# Side-chain swaps in a nanobody against a helix-turn-helix protein

The target is a helix-turn-helix protein: MDYDKPLTKKQCELFAFMLKQKRIVNKVTLKELGSKLGYSIATISNWENLKSAPDLYNVEDVATYFNLPLNVFIGEG

The starting nanobody, numbered sequentially rather than by an antibody scheme: QLQLVESGGGLVQAGGSMRLSCAASRNINPLSVGWHRQAPGKQRELVAHIFRVKKLYADSVKGRFTISRDNTKNTVYLQMNSLKVEDTAVYYCAAWDDGASRRYWGQGTQVTVSS

Predicted complex (target, then binder):
């Protein structure tokens, strides 16, 4: 996987859906997630609402927070 | 802009310890900082992450590695204990500035763990 390539539209859509789903299931607020990882509420909200695209390192931070592999959040390709 | 310089890498025997340093050219308090590593033939992976007092580790290093920061020296550290051959990699320091949506990288430092 090329960490320097922009995520595709499909990857961003899956990430937005899975991020929100995992946050809600684990009862994690935007504020809680952001304060752990160094992201503002706006940054995370914009990812979830497809107003901005994360890079793959942002995705990796989120995946590590939830202790899940990257492919849960962006698929295998 | 932000410059990051890693140091402390080298050769160490399995079971040994090593401390990496990442010196930043400006105040790191508002930044999140991570150590990443890349072994030959593998993708770069997150090892440890720190934002203010909050720390996060990859499962493969939990209990063996400790990330810390000294804001007065603008430096982040990675203490690596109980090193294994599979910890052999180039280690990179990265900082994320959320206000700018921008990531900065160091040049990397080689860590080699011999049996």
């Amino acid at each position: 996987m090329d960490y320097d390539k922009p995520l595709t539209k499909k990857q961003c859509e899956l990430f937005a859906f899975m991020l929100k789903q995992k946050r809600i299931v684990n009862k994690v607020t935007l504020k809680e997630l952001g304060s752990k990882l160094g992201y503002s509420i706006a940054t995370i909200s914009n990812w979830e609402n497809l107003k901005s695209a994360p890079d793959l390192y942002n995705v990796e931070d989120v995946a590590t927070y939830f202790n899940l592999p990257l492919n849960v959040f962006i698929g295998e390709g | 802009q932000l410059q990051l310089v890693e140091s402390g890498g080298g050769l160490v025997q399995a079971g040994g310890s090593m401390r990496l340093s990442c010196a930043a050219s400006r105040n790191i308090n508002p930044l999140s900082v991570g150590w990443h590593r890349q072994a030959p033939g593998k993708q770069r992976e997150l090892v440890a992450h720190i934002f203010r007092v909050k720390k996060l580790y990859a499962d493969s290093v939990k209990g063996r590695f400790t990330i810390s920061r000294d804001n007065t020296k603008n430096t982040v550290y990675l203490q690596m204990n109980s090193l294994k051959v599979e910890d052999t990699a180039v280690y990179y320091c990265a900082a994320w500035d959320d206000g700018a949506s921008r990531r900065y990288w160091g040049q990397g430092t080689q860590v080699t763990v011999s049996s």

Every structure and effect described here comes from computational prediction, not measurement.

## Round 1: L56->W

Binder L56, in CDR2, rests against target K36, T64 and Y65. With tryptophan here, the variant ranks far below the starting design, which remains the parent. No reliable binding mode emerges, perhaps because the indole ring is too bulky for the space leucine fills.

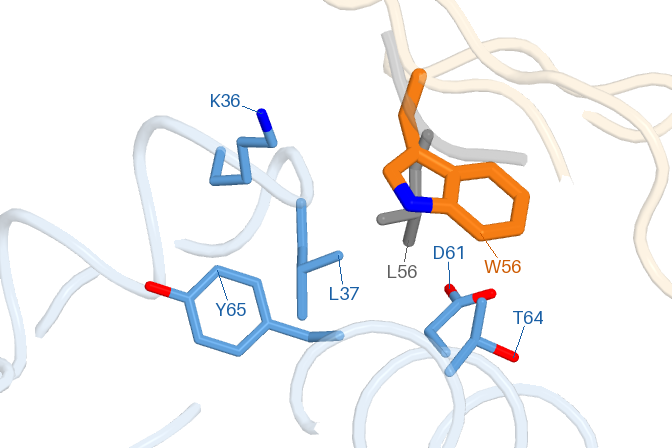
L56->W near target K36, T64 and Y65, with the old side chain gray, the new one orange and target residues blue. These views use one predicted model apiece and draw its polar contacts as dashes; the description keeps to bonds found in a majority of the models.

## Round 2: S32->I

In CDR1, binder S32 hydrogen-bonds to the backbone of target L37. The swap is expected to hurt. Isoleucine touches target L37, G38 and Y39, but binder H49 loses its hydrogen bond and packing with L37, and binder F51 leaves target S35. A branched, nonpolar side chain may displace its neighbors.

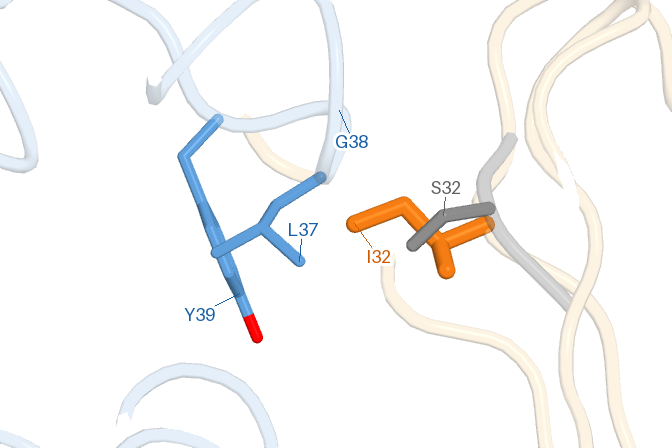
S32->I beside target L37, G38 and Y39.

## Round 3: R103->M

Binder R103, in CDR3, forms a salt bridge with target D55 and lies against target Y57. Methionine is strongly disfavored by the calculation. The nanobody cannot be placed with confidence, suggesting that the charge pair helps hold this orientation.

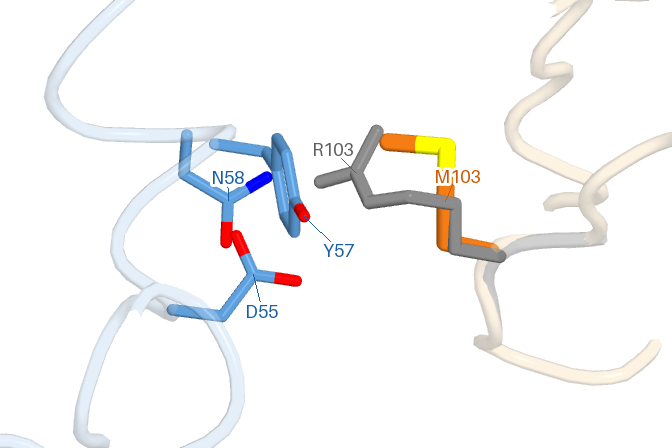
R103->M overlaid on the parent's pose, with target D55, Y57 and N58.

## Round 4: K55->A + W96->Y

Binder K55, in CDR2, makes a backbone hydrogen bond to target K36, while W96, in CDR3, contacts target Y39 and N58. The modelled interface improves, and this variant becomes the parent.

A55 keeps the backbone bond, Y96 touches only Y39, and binder S32 loses its bond to target L37. Removing a positive charge near K36 may help, as may the smaller ring, but neither swap can be credited alone.

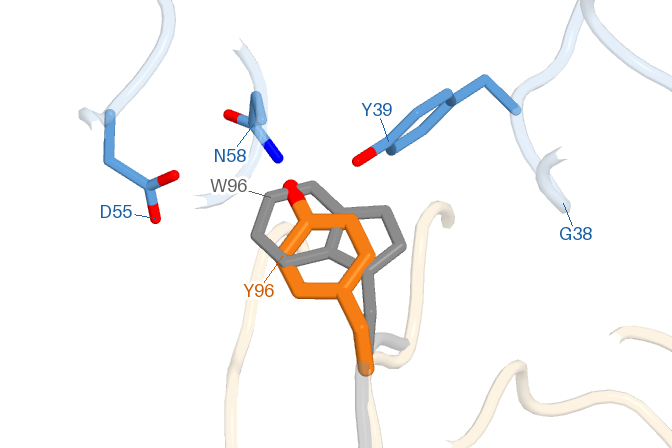
W96->Y among target G38, Y39, D55 and N58.

## Round 5: A55->L

The parent's A55 meets target K36 through a backbone hydrogen bond. Leucine gives a poorer predicted binder. That bond survives, but one between binder K54 and target S35 disappears. Leucine adds no contact and may nudge the loop out of position.

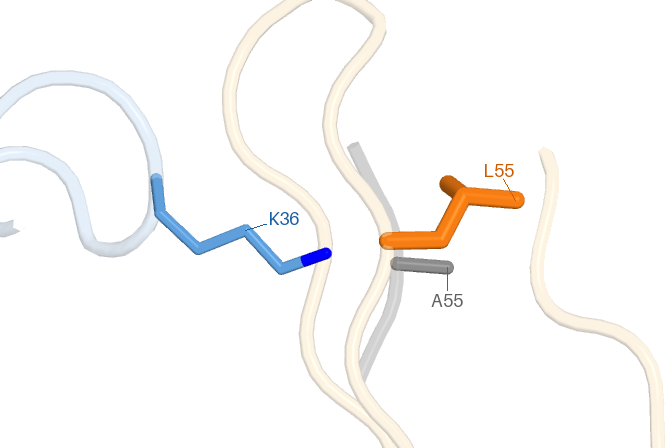
A55->L next to target K36.

## Round 6: L56->S

Serine replaces the CDR2 leucine that sits against target K36, T64 and Y65. The modelled interface deteriorates sharply. No dependable pose remains, probably because a small polar group cannot supply leucine's hydrophobic packing.

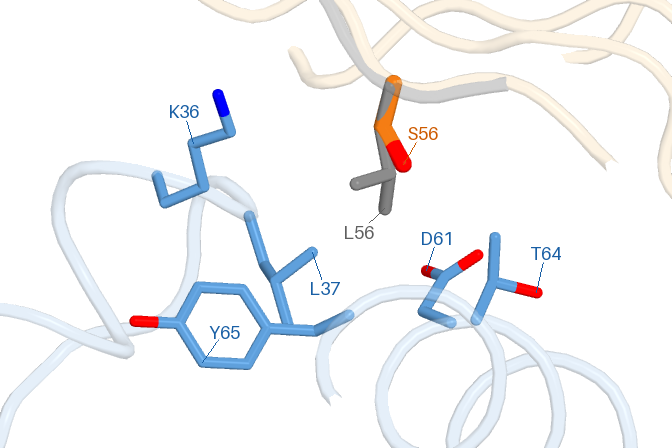
L56->S superimposed on the parent's pose, near target K36, T64 and Y65.

## Round 7: R52->D

This swap reverses the charge of binder R52, a CDR2 residue with no consistent target contact. The variant ranks higher and is carried forward. D52 makes no lasting contact either, so direct interactions do not explain the gain. Longer-range electrostatics is one possibility, since CDR2 lies near target K36.

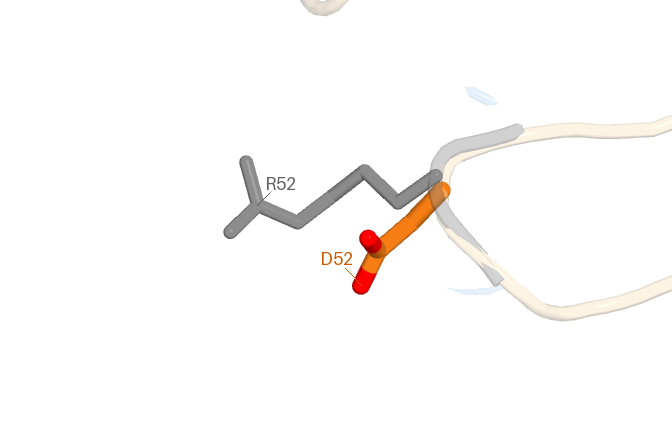
R52->D, with no target residue close enough to draw.

## Round 8: S32->V

In the current parent, S32 only grazes target L37. Valine is expected to hurt considerably. It touches target G38, and binder H49 trades its bond to the L37 backbone for one to target D61. Binder F51 also loses L37, and binder D98 loses a hydrogen bond to target S40. As with isoleucine, branching may disturb nearby contacts, though size alone cannot explain the penalty.

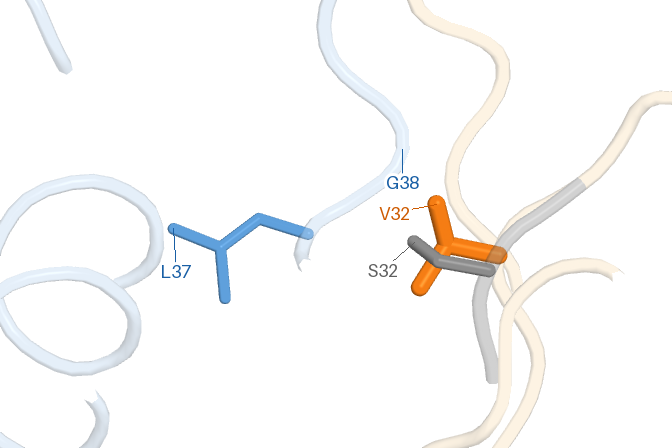
S32->V beside target L37 and G38.

## Round 9: D98->Y + R103->L

Both positions belong to CDR3. Binder D98 contacts target Y39 and hydrogen-bonds to target S40 and T43, while binder R103 pairs with target D55 and leans on Y57. The result is a much poorer predicted binder, with no trustworthy placement. Two sets of polar interactions are removed together, so their shares of the loss are unknown.

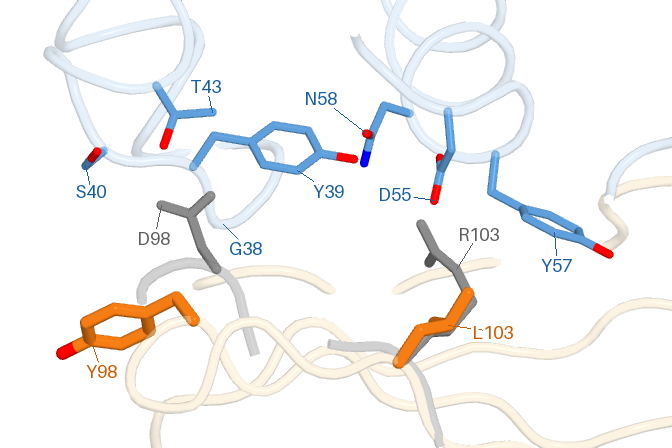
D98->Y + R103->L overlaid on the parent's pose, with target Y39, S40, T43, D55 and Y57.

## Round 10: S32->D + Y96->F

Binder S32 brushes target L37, and binder Y96 lies against target Y39. The calculation strongly disfavors the pair and yields no convincing complex. Aspartate may put a charge too near backbone carbonyls, or the tyrosine hydroxyl may matter; this round cannot separate the two.

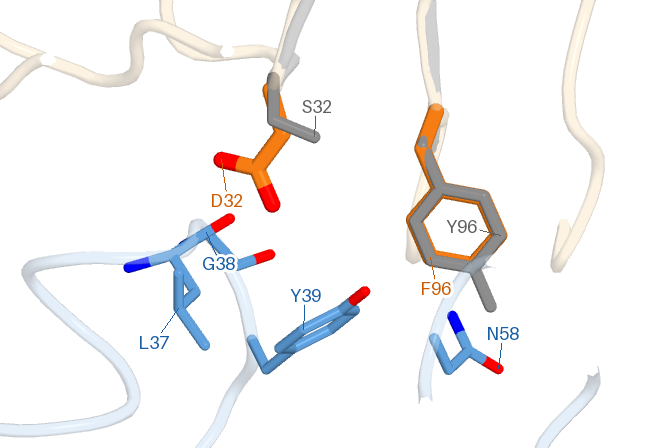
S32->D + Y96->F placed on the parent's pose, near target L37, G38, Y39 and N58.

## Round 11: P30->S

Binder P30 sits in CDR1 without a persistent target contact. Serine is favored by the calculation and joins the parent. It gains no regular partner, leaving the result unexplained by contacts. Releasing proline's backbone constraint might let the loop settle more comfortably.

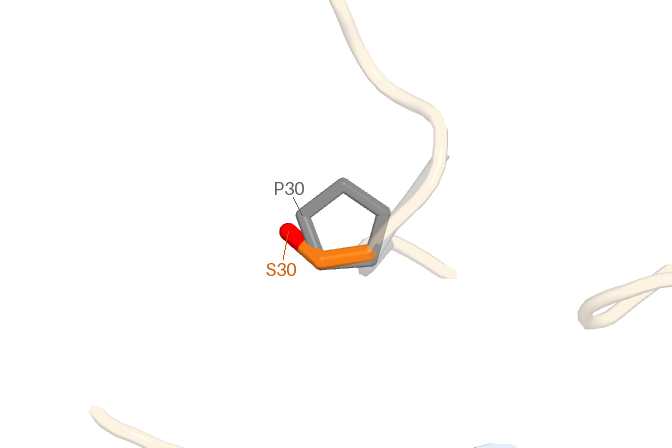
P30->S, with no target residue within drawing distance.

## Round 12: K54->D + D98->N

Binder K54, in CDR2, hydrogen-bonds to target S35 and touches K36. Binder D98 engages target Y39, S40 and T43. The variant ranks far lower, and its position on the target is uncertain. Aspartate may be too short to replace lysine, and neutral asparagine may accept hydrogen bonds less well than a carboxylate. Either swap could be responsible.

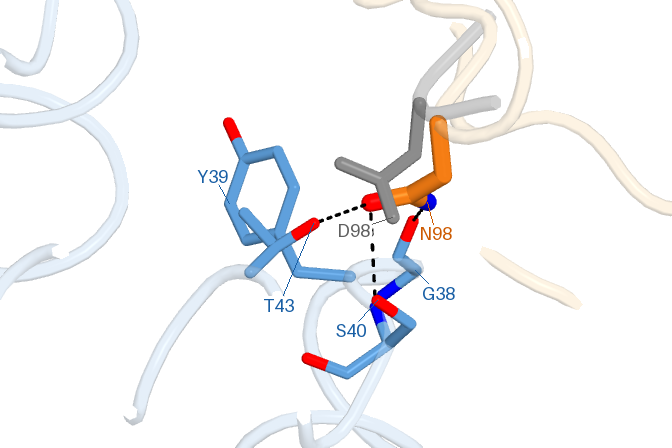
D98->N near target G38, Y39, S40 and T43.

## Round 13: F51->S

The ring of binder F51, in CDR2, covers target S35, L37 and G38. With serine, the modelled interface deteriorates greatly. The nanobody shifts, bringing its S51, S32 and H49 against target Y39. Its framework residue Q43 loses target M1, and its L46 loses a backbone bond to target E60. The broad aromatic surface probably keeps the two proteins in register.

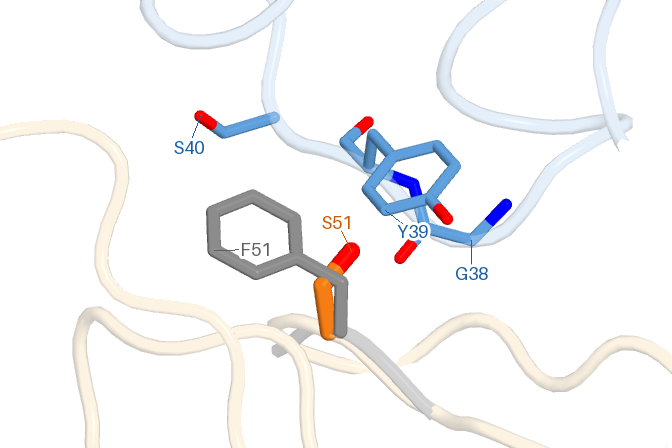
F51->S with the parent laid onto the new pose, beside target G38, Y39 and S40.

## Round 14: L56->A

Alanine shortens binder L56, which spans target K36, T64 and Y65. This swap is expected to hurt badly. In a shifted pose, A56 touches target L37, and binder L46 separates from target E60. Together with tryptophan and serine, this suggests that the site needs a nonpolar side chain of about leucine's size.

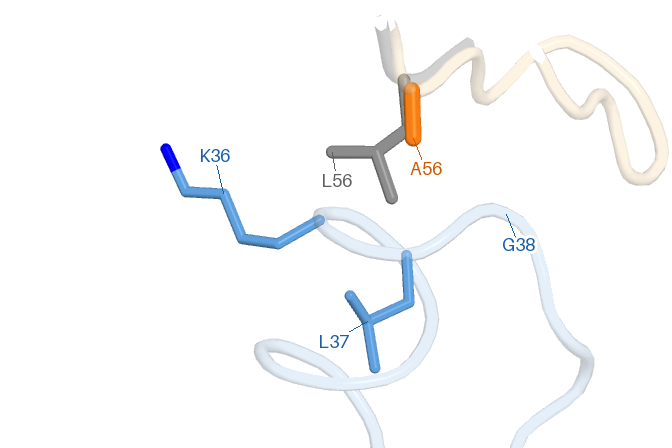
L56->A with the parent laid onto the new pose, near target K36, L37 and G38.

## Round 15: H49->L + R103->K

Binder H49, in CDR2, touches target L37 and hydrogen-bonds to its backbone, while binder R103 engages target D55 and Y57. The combination is heavily disfavored by the calculation, and no well-defined pose results. Leucine cannot make histidine's side-chain hydrogen bond, and lysine keeps arginine's charge without its flat guanidinium group. Either difference, or both, may matter.

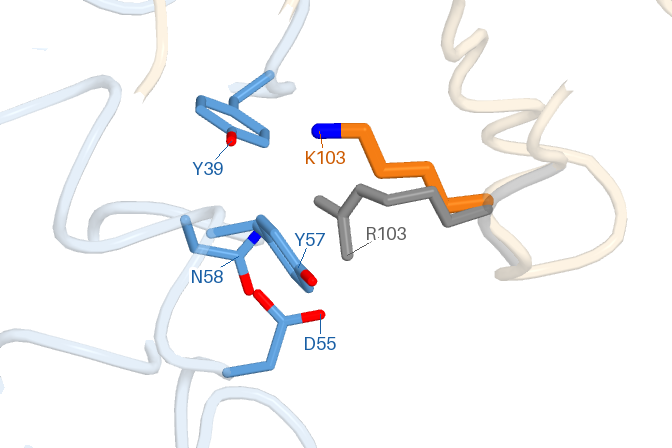
R103->K overlaid on the parent's pose, with target Y39, D55, Y57 and N58.

## Round 16: R103->I

Isoleucine replaces the binder arginine that pairs with target D55 and rests on Y57. The variant ranks about level with the parent, which is retained. The nanobody adopts a different pose, with I103 against target I24. The tie therefore seems to reflect another binding mode and does not show that the original pose can spare its salt bridge.

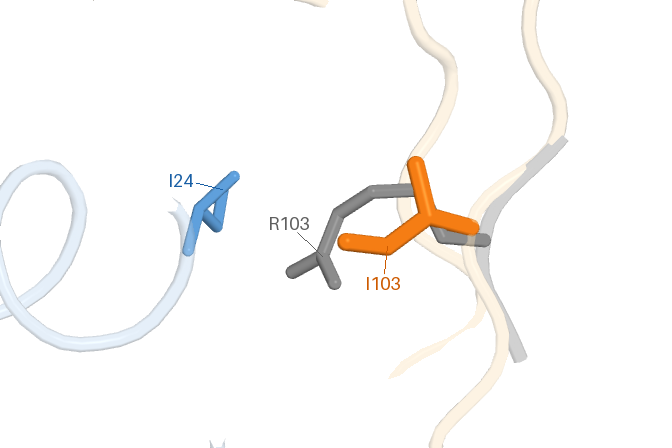
R103->I with the parent laid onto the new pose, beside target I24.

## The final design and what the target wants

The best design carries P30->S + R52->D + K55->A + W96->Y and is a far better predicted binder than the start, with a confidently modelled interface.

Its sequence: QLQLVESGGGLVQAGGSMRLSCAASRNINSLSVGWHRQAPGKQRELVAHIFDVKALYADSVKGRFTISRDNTKNTVYLQMNSLKVEDTAVYYCAAYDDGASRRYWGQGTQVTVSS

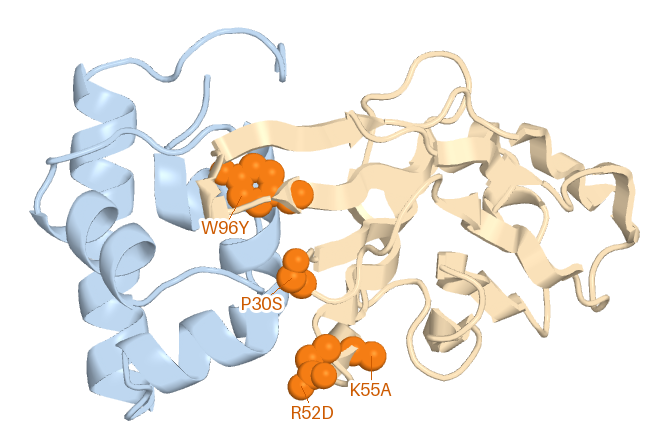
The final complex, with the target pale blue, the binder pale orange and side chains that differ from the start as orange spheres.

The predictions favor a CDR2 fitted closely to target S35 through G38. Binder H49 and K54 supply hydrogen bonds, F51 an aromatic surface, and L56 a medium-sized hydrophobic group that also reaches target T64 and Y65.

In CDR3, they favor an aromatic residue at 96 against target Y39, aspartate at 98 for target S40 and T43, and, in this pose, arginine at 103 for target D55. Evidence for binder positions 49, 54, 96 and 98 comes only from paired swaps.

Untested framework contacts complete the interface: binder H36 and W105 meet target Y57, Q43 and R44 meet target M1 and Y3, and L46 meets target E60 and T64.

Elsewhere on the binder, the predictions favor serine at 30 and 32, aspartate at 52, and alanine over leucine at 55. They argue against branched side chains at 32, losing the ring at 51, and anything much larger or smaller than leucine at 56.